# Mutating an antibody against a Bacteroides transposase

The surface this antibody covers is mostly helical, with exposed hydrophobic side chains lying among charged and polar ones. It belongs to a transposase IS116/IS110/IS902 C-terminal domain-containing protein from Bacteroides gallinaceum, and the sequence here may be one domain of it.

Target sequence: MVTQLSKEVRYKKNMELIRSIPGIGLITGITFLVEIEDITRFQSNDKFAGFIGIIPCCHSSGEKDNKGEMTPRGQVNMKAALIESSWIAARVDPVLTLSFNKYCRRMESNKAIIRIARKLSNRIYFVLTKQTKYVCGVVQ

Starting antibody Fv, heavy and light chains: VH: QVQLQESGPGLVKPSETLSLTCAVSGYSSISAYIWGWIRQPPGKGLEWIGSISYSGRTNYNPSLKSRVTISVDTSKNQFSLKLSSVTAADTAVYYCAGANILSPHFDNWGQGTLVTVSS VL: QSVLTQPPSVSAAPGQKVTISCSGSSSNIGRGFLSWYQQLPGTAPKRLIYDASRRSSGIPDRFSGSKSGTSATLGITGLQTGDEADYYCGTLDGAFNTVFGGGTKLEIK

Backbone model:
């Protein structure tokens, strides 16, 4: 099922975009694209991070997505996949390695990795909203 | 409170496939864990075999990767190890272990099971 | 390659202290993912230290860990006969690959 969806023209393009981010592979990409459907349903990075469940709460205003509600099983899977990708990214992305090490000087690694997860969610939001591949560490 | 228990045959013939299962209980969410297999030949040190996440992503010890398959069965709350083409060098105590994805240091270990490879 | 080197054994008298070293590389210990495990005779390993220096729940403060560059140290003070065990360092890299040291046998004599 998910593999067939990733072969559609829209999902194929978005899969290439999300996988351009260091640390994000096929499984994380499929997990996210199935649950997101259309990234424009999220008005901001903060709304997207809240949907994934990696921030505690922004405003307690009870805001909902324009298309629907959080899917409890889907959110658990997205959060787990993002955290797994964050551990990989902290190893392979020089910028995130430095950030992770900096955080670890003042907090436990389990909290530091959540900070990395937020950075990854912002990168996912960026590549999907701008429809452009992520360029890691390139001085341009 | 996460509890792990290995099971499987204690004797395997050379050239056959070693097959073990780890039953997992006492967790609140299986998807929040990374599961691993570690072995220890008698009188020797620990050797990591490989790991699997709930999503199915695997990592294998490069020295064993051509012979190792680790899988998860979420309907049974189990994960498994298959090690093909065994020899006497594969005789060991086999442990399954788990780590929370937020703290991926193995902190829950099974009791271990001895597997002997002998004709 | 990804090898963690430990002395094969150390020994000390009850009440003394010991240190156990673990030498690695910039690709493992240098990345900061380091744990220490105790394996009592006939039992499964038990995690003592994670993140190089943090004690697991219930581990007394006479167990300590530190890391400098590509080396790590487990310190044990006030040695008791019940501390006689094998001790392993282990690291987890960003790809979730685990490497264990060869182990150090602590003899209390």
């Amino acid at each position: 099922m998910v593999t067939q969806l990733s072969k559609e023209v829209r999902y194929k393009k978005n899969m290439e975009l999300i996988r351009s981010i260091p640390g994000i592979g096929l499984i994380t990409g499929i997990t996210f694209l199935v649950e997101i459907e259309d990234i424009t349903r999220f008005q901001s990075n903060d709304k997207f991070a809240g949907f994934i469940g990696i921030i505690p709460c922004c405003h307690s205003s009870g805001e909902k997505d324009n298309k629907g509600e959080m899917t409890p099983r889907g959110q658990v899977n997205m959060k787990a996949a993002l955290i797994e990708s964050s551990w990989i990214a902290a190893r392979v992305d020089p910028v995130l390695t430095l950030s992770f090490n900096k955080y670890c000087r003042r907090m436990e690694s389990n909290k530091a990795i959540i900070r990395i997860a937020r950075k990854l969610s912002n990168r996912i939001y960026f590549v999907l909203t701008k429809q452009t591949k992520y360029v890691c560490g390139v001085v341009q | 409170q996460v509890q792990l228990q290995e099971s499987g045959p204690g004797l395997v013939k050379p050239s056959e496939t070693l097959s073990l299962t780890c039953a997992v209980s006492g967790y609140s969410s299986i998807s929040a864990y990374i599961w691993g297999w570690i072995r220890q030949p008698p009188g020797k040190g620990l050797e990591w075999i490989g790991s699997i996440s709930y999503s199915g992503r695997t990592n294998y010890n490069p020295s064993l990767k051509s012979r190792v398959t680790i899988s998860v069965d979420t309907s049974k709350n189990q994960f498994s190890l298959k090690l093909s083409s065994v020899t006497a060098a594969d005789t060991a105590v086999y442990y399954c272990a788990g780590a929370n994805i937020l703290s991926p240091h193995f902190d829950n270990w099974g009791q271990g099971t001895l597997v002997t490879v002998s004709s | 390659q990804s090898v963690l080197t430990q002395p094969p054994s150390v020994s000390a008298a009850p009440g003394q202290k010991v240190t156990i070293s673990c030498s690695g590389s910039s690709s493992n210990i240098g990345r900061g993912f380091l744990s220490w495990y105790q394996q009592l005779p006939g039992t499964a390993p038990k995690r003592l230290i994670y993140d190089a220096s943090r004690r697991s729940s219930g581990i007394p403060d006479r167990f300590s860990g530190s890391k400098s560059g590509t080396s790590a140290t487990l310190g044990i003070t006030g040695l008791q006969t019940g501390d006689e065990a094998d001790y392993y360092c282990g690291t987890l890299d960003g790809a979730f690959n685990t490497v264990f040291g060869g182990g150090t046998k602590l003899e209390i004599k």

Numbering is sequential along each chain, not by an antibody scheme. Antibody residues are marked heavy or light, and all others belong to the target. All structures and effects come from computation, and none was measured. Each design is made from the parent sequence, the best so far, and its mutations carry forward only if it improves on that parent.

## Heavy A32I

Heavy A32, in CDR-H1, has no steady contact with the target. Is heavy A32I predicted to improve binding, or is it a liability?

It improves predicted binding and joins the parent sequence. The isoleucine rests against V76, K79 and A80, while heavy Y54 gains contact with V76 and A80, and heavy S53 with E84. The larger side chain may help settle these neighbors against the helix.

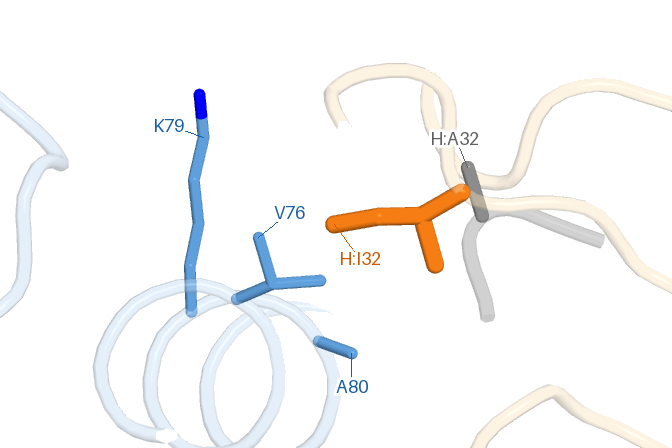
Heavy A32I beside V76, K79 and A80, with the old side chain gray, the new one orange and target residues blue. These views use one predicted model apiece and draw its polar contacts as dashes; the description keeps to bonds found in a majority of the models.

## Heavy P104M

Heavy P104, in CDR-H3, lies against W87. What does heavy P104M do to predicted affinity?

It lowers it. Methionine still meets W87, but heavy Y54, S55 and R57 each lose a contact. Proline restricts the backbone, so it probably holds a loop shape that the wider interface depends on.

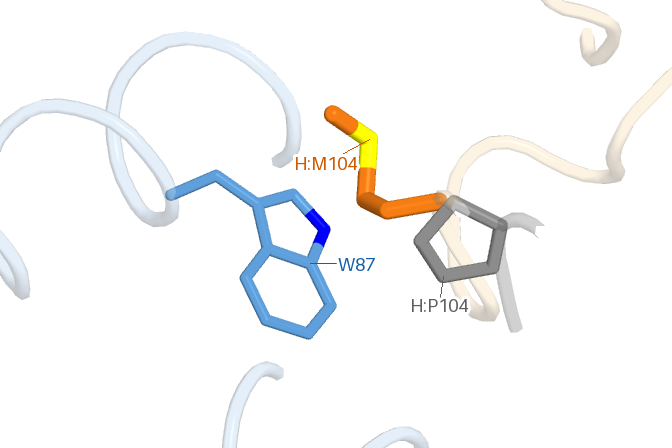
Heavy P104M next to the target's W87.

## Heavy I32G, heavy Y54G and light F33W

Heavy I32 touches V76, K79 and A80. Heavy Y54 lies on V76 and A80 and hydrogen-bonds to N77, and light F33 meets W87. True or false: two glycines and a tryptophan, respectively, are expected to favor binding.

False; they are expected to disfavor it. The tryptophan reaches W87 and S109, but the glycines give up nearly all contact at their positions. That loss is a plausible cause, though no mutation is isolated.

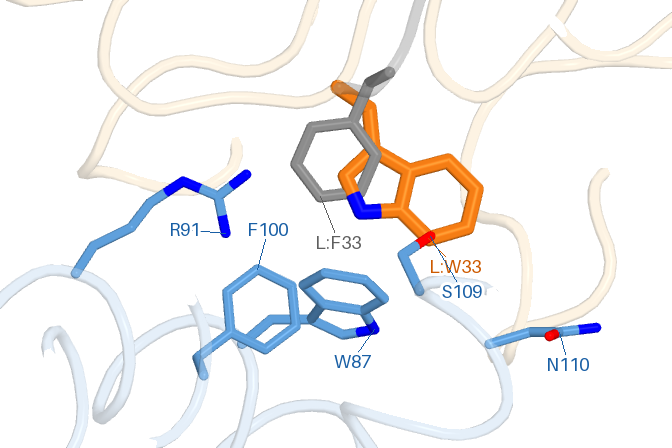
Light F33W among W87, R91, F100, S109 and N110.

## Heavy I32Q

Heavy I32Q puts a polar side chain where isoleucine covers V76, K79 and A80. Does it weaken modelled binding?

No, binding looks about the same, and the parent keeps isoleucine. Glutamine finds no steady partner, and some CDR-H2 contacts disappear. The contacts do not explain the tie, which suggests that hydrophobic packing here is optional.

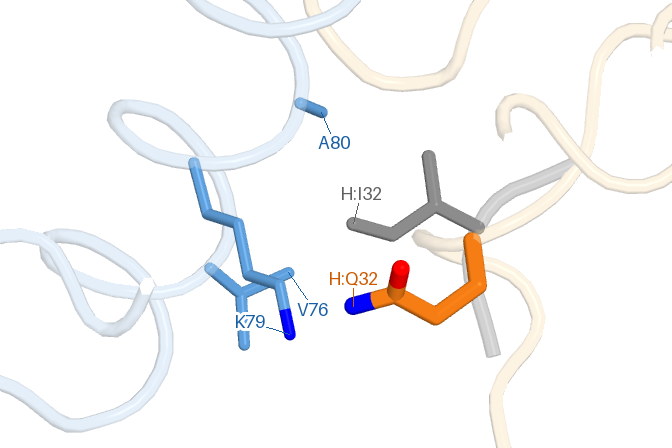
Heavy I32Q near V76, K79 and A80.

## Light D93L and light N97E

Neither light D93 nor light N97, both in CDR-L3, engages the target steadily. Is predicted binding tighter or looser after light D93L and N97E?

Tighter, and both enter the parent sequence. Light L93 makes a backbone hydrogen bond to R91, while light E97 has no steady contact. Hydrogen bonds also appear from heavy Y54 to E84 and light D51 to S109. The benefit may come from loop positioning, but it cannot be assigned to either mutation.

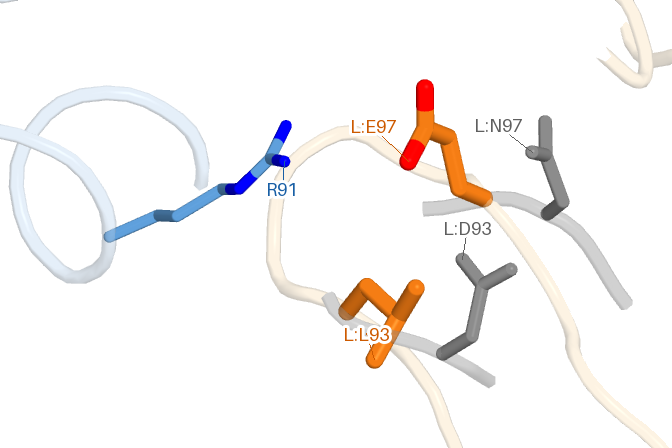
Light D93L and light N97E with the target's R91.

## Heavy R57S and light F33L

Heavy R57, in CDR-H2, touches I27, hydrogen-bonds to T28 and S85, and forms a salt bridge with E84. Light F33, in CDR-L1, sits on W87 and F100. Do heavy R57S and light F33L improve computed binding, or are they a liability?

Neither; the pair is about neutral and is not kept. Serine only grazes I27 and E84, while leucine retains both aromatic partners. Either the arginine's network matters little, or the leucine offsets its loss.

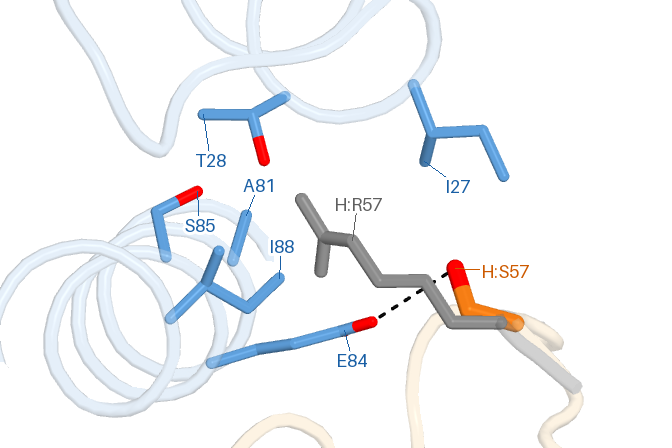
Heavy R57S facing I27, T28, E84 and S85.

## Heavy P104A and light F33Y

Heavy P104 and light F33 both touch W87, and the phenylalanine also meets F100. What do heavy P104A and light F33Y do to expected affinity?

They lower it sharply. The antibody can no longer be placed reliably, so there are no new contacts to interpret. A loosened CDR-H3 or a hydroxyl in a hydrophobic patch could be responsible.

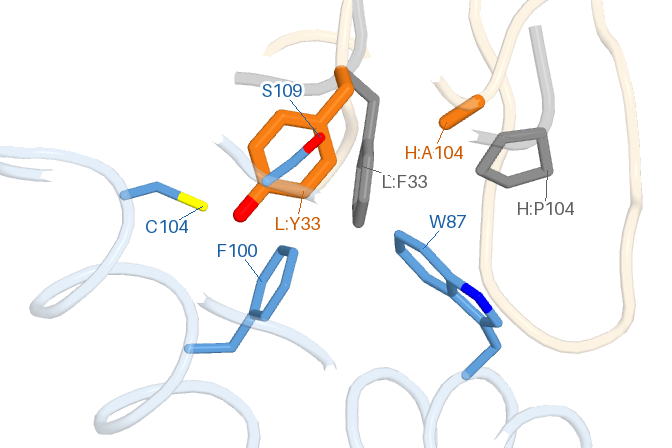
Light F33Y and heavy P104A laid onto the earlier design's pose, near W87, F100, C104 and S109.

## Heavy R57S, heavy P104M and light F33L

Heavy R57 bonds to T28, E84 and S85, while heavy P104 and light F33 share W87. True or false: relative to the parent, serine, methionine and leucine in their places are predicted to favor binding.

False; they are predicted to disfavor it strongly. Serine hydrogen-bonds to E84 and the other two still reach W87, but heavy I32 loses V76 and A80. Without heavy P104M this combination is neutral, which points to the proline's replacement.

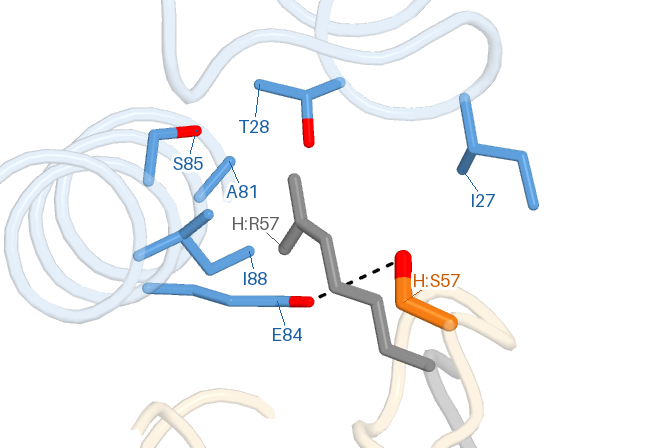
Heavy R57S with I27, T28, A81, E84, S85 and I88.

## Heavy R57S and light R54Y

Both arginines form salt bridges, heavy R57 with E84 and light R54, in CDR-L2, with E108. Do heavy R57S and light R54Y weaken predicted binding?

Yes, greatly. Tyrosine lies against E108 but cannot pair with its charge, and serine only skims I27 and E84. Leaving both glutamates without these positive partners is the likely cost.

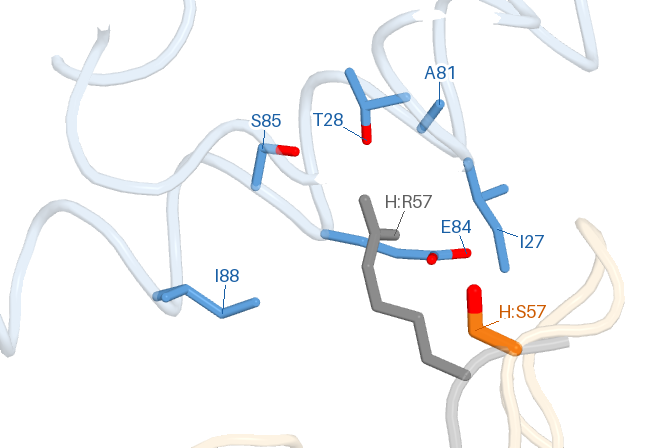
Heavy R57S opposite E84, S85, I27 and T28.

## Heavy G56A, light R54T and light G94R

Heavy G56 has no steady contact, light R54 pairs with E108, and light G94 brushes R91. Is modelled binding tighter or looser once they become alanine, threonine and arginine?

Much looser, and no trustworthy arrangement of the complex emerges. Possible causes include removing the E108 salt bridge, adding positive charge near R91, and replacing glycines that the loops may need in order to turn.

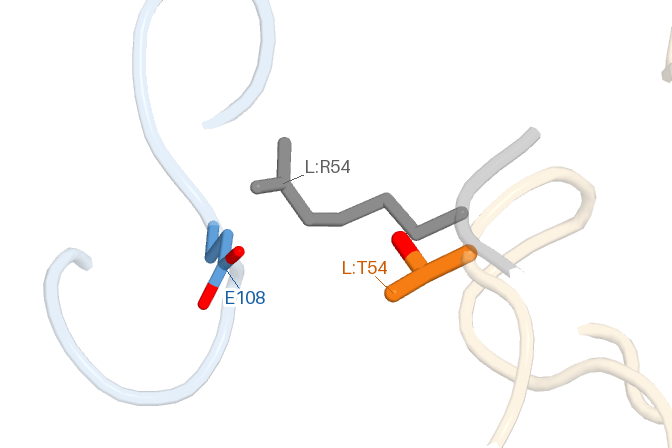
Light R54T beside the target's E108.

## Heavy P104V and light L93D

Heavy P104 rests on W87, and light L93 has a backbone hydrogen bond to R91. Are heavy P104V and light L93D predicted to improve binding, or are they a liability?

They are a large predicted liability. Valine keeps contact with W87, but aspartate lacks the R91 bond, and heavy R57 shifts from I27 and T28 toward I88. Both mutations may contribute.

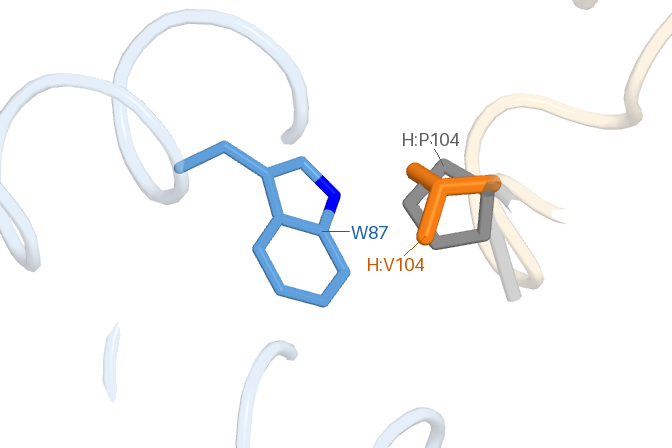
Heavy P104V against the target's W87.

## Heavy P104M with light L93 and E97 present

The proline against W87 again becomes methionine, now in a parent carrying the CDR-L3 mutations. What does heavy P104M alone do to computed affinity?

It lowers it steeply, leaving the antibody's position uncertain. Methionine can touch W87 in other designs, so the proline's value probably lies in its ring shape and backbone constraint.

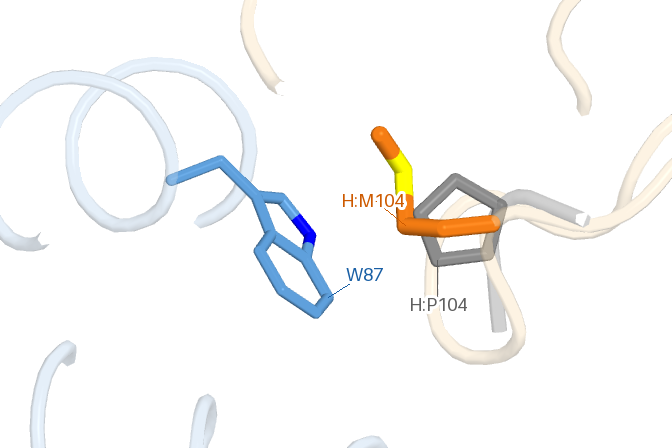
Heavy P104M shown with W87.

## Heavy S53A and heavy P104I

Heavy S53, in CDR-H2, hydrogen-bonds to E84, and heavy P104 meets W87. True or false: heavy S53A with P104I is expected to favor binding.

False; expected binding is far poorer, with no dependable model of the complex. Alanine lacks the hydroxyl for E84, but losing the proline could account for the result alone, so the serine's importance stays uncertain.

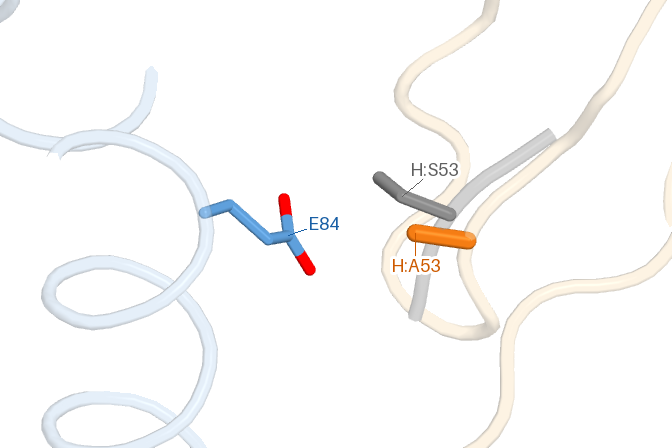
Heavy S53A laid onto the earlier design's pose, beside E84.

## Heavy R57S

The only mutation is at the arginine that reaches I27, T28, E84 and S85. Does heavy R57S weaken predicted binding?

Yes, it does. Serine keeps just a glancing contact with I27, and hydrogen bonds from heavy Y54 to N77 and light L93 to R91 disappear. Arginine's length and charge evidently suit this site. By comparison, adding light F33L to this mutation appears to compensate, whereas adding light R54Y deepens the loss.

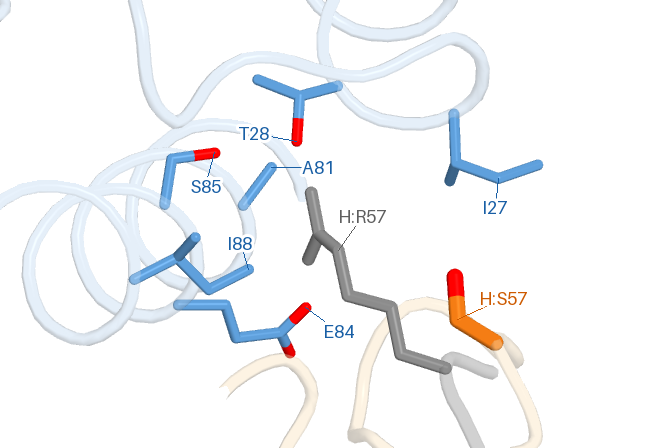
Heavy R57S near I27, T28, E84, S85 and I88.

## Heavy I32V, heavy S53N and heavy L102V

Heavy I32 covers V76, K79 and A80, heavy S53 bonds to E84, and heavy L102, in CDR-H3, nestles among I83, N110 and I114. Is computed binding tighter or looser with valine, asparagine and valine there?

Far looser. Heavy V32 scarcely reaches V76, heavy N53 keeps the E84 bond, and heavy V102 trades I114 for I113. Heavy Y54 loses contacts with V76, N77 and E84. These modest changes in shape may together unseat the heavy chain, though their shares are unknown.

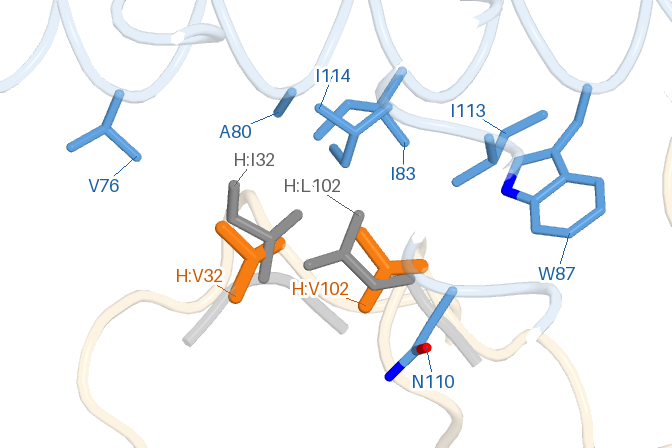
Heavy L102V and heavy I32V with V76, A80, I83, N110, I113 and I114.

## Heavy I32A, heavy H105Y and light F33L

Heavy I32 touches V76, K79 and A80, heavy H105 in CDR-H3 has no steady partner, and light F33 sits on W87 and F100. Do heavy I32A, heavy H105Y and light F33L improve predicted binding, or are they a liability?

They improve it, and all three are kept. Leucine holds W87 and F100 and adds S109, tyrosine brushes S109, and alanine only grazes A80. Heavy R57 gains I88, while light L93 loses its R91 bond. Leucine may fit the aromatic patch better, consistent with its earlier compensation, but this design isolates no mutation.

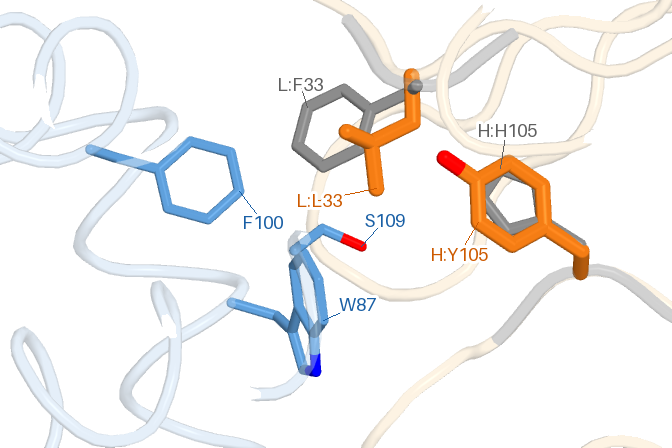
Light F33L and heavy H105Y around W87, F100 and S109.

## Heavy H105Y with light F33L, D93L and N97E

That design is the best overall, with a confidently modelled interface and far better predicted binding than the start. It carries these four mutations, since heavy position 32 has returned to alanine.

Final sequence: VH: QVQLQESGPGLVKPSETLSLTCAVSGYSSISAYIWGWIRQPPGKGLEWIGSISYSGRTNYNPSLKSRVTISVDTSKNQFSLKLSSVTAADTAVYYCAGANILSPYFDNWGQGTLVTVSS VL: QSVLTQPPSVSAAPGQKVTISCSGSSSNIGRGLLSWYQQLPGTAPKRLIYDASRRSSGIPDRFSGSKSGTSATLGITGLQTGDEADYYCGTLLGAFETVFGGGTKLEIK

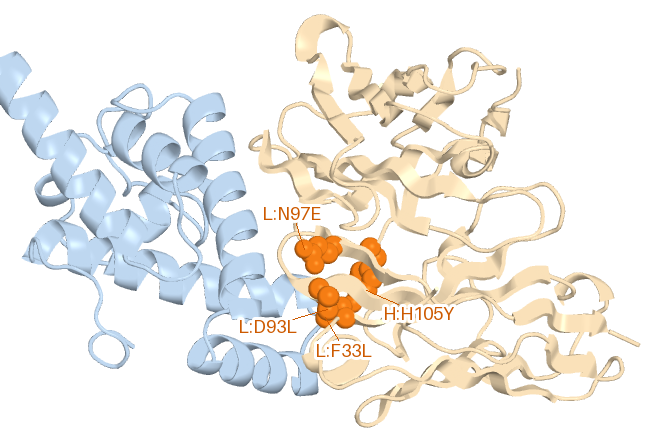
The whole final complex, with the target pale blue, the antibody pale orange and side chains that differ from the start as orange spheres.

## What this target wants from a binder

The predictions favor a hydrophobic cluster around W87, built from heavy P104, light F96 and light position 33. Proline is the clearest preference, since every design that replaces it fares worse. At light 33, phenylalanine serves and leucine appears at least as suitable. Heavy I101 and L102 extend the aliphatic cover over A80, I83 and I114, though neither is tested alone.

They also favor an arginine for each of two glutamates, heavy R57 for E84 and light R54 for E108. In the best model, heavy S53 and S55 add small hydrogen-bond donors around E84, heavy Y54 lays a ring along V76, N77 and A80, and light D51 bonds to S109.

Heavy position 32 is more permissive, with alanine, isoleucine and glutamine all appearing in competitive designs. Light L93 and E97 are favored as a pair despite little direct contact.

The predictions argue against replacing the CDR-H3 proline, removing either salt bridge, or shrinking several heavy-chain contact residues at once. A substitute that still touches the same target residue can lose much of the predicted binding if it lacks the original's charge or backbone constraint.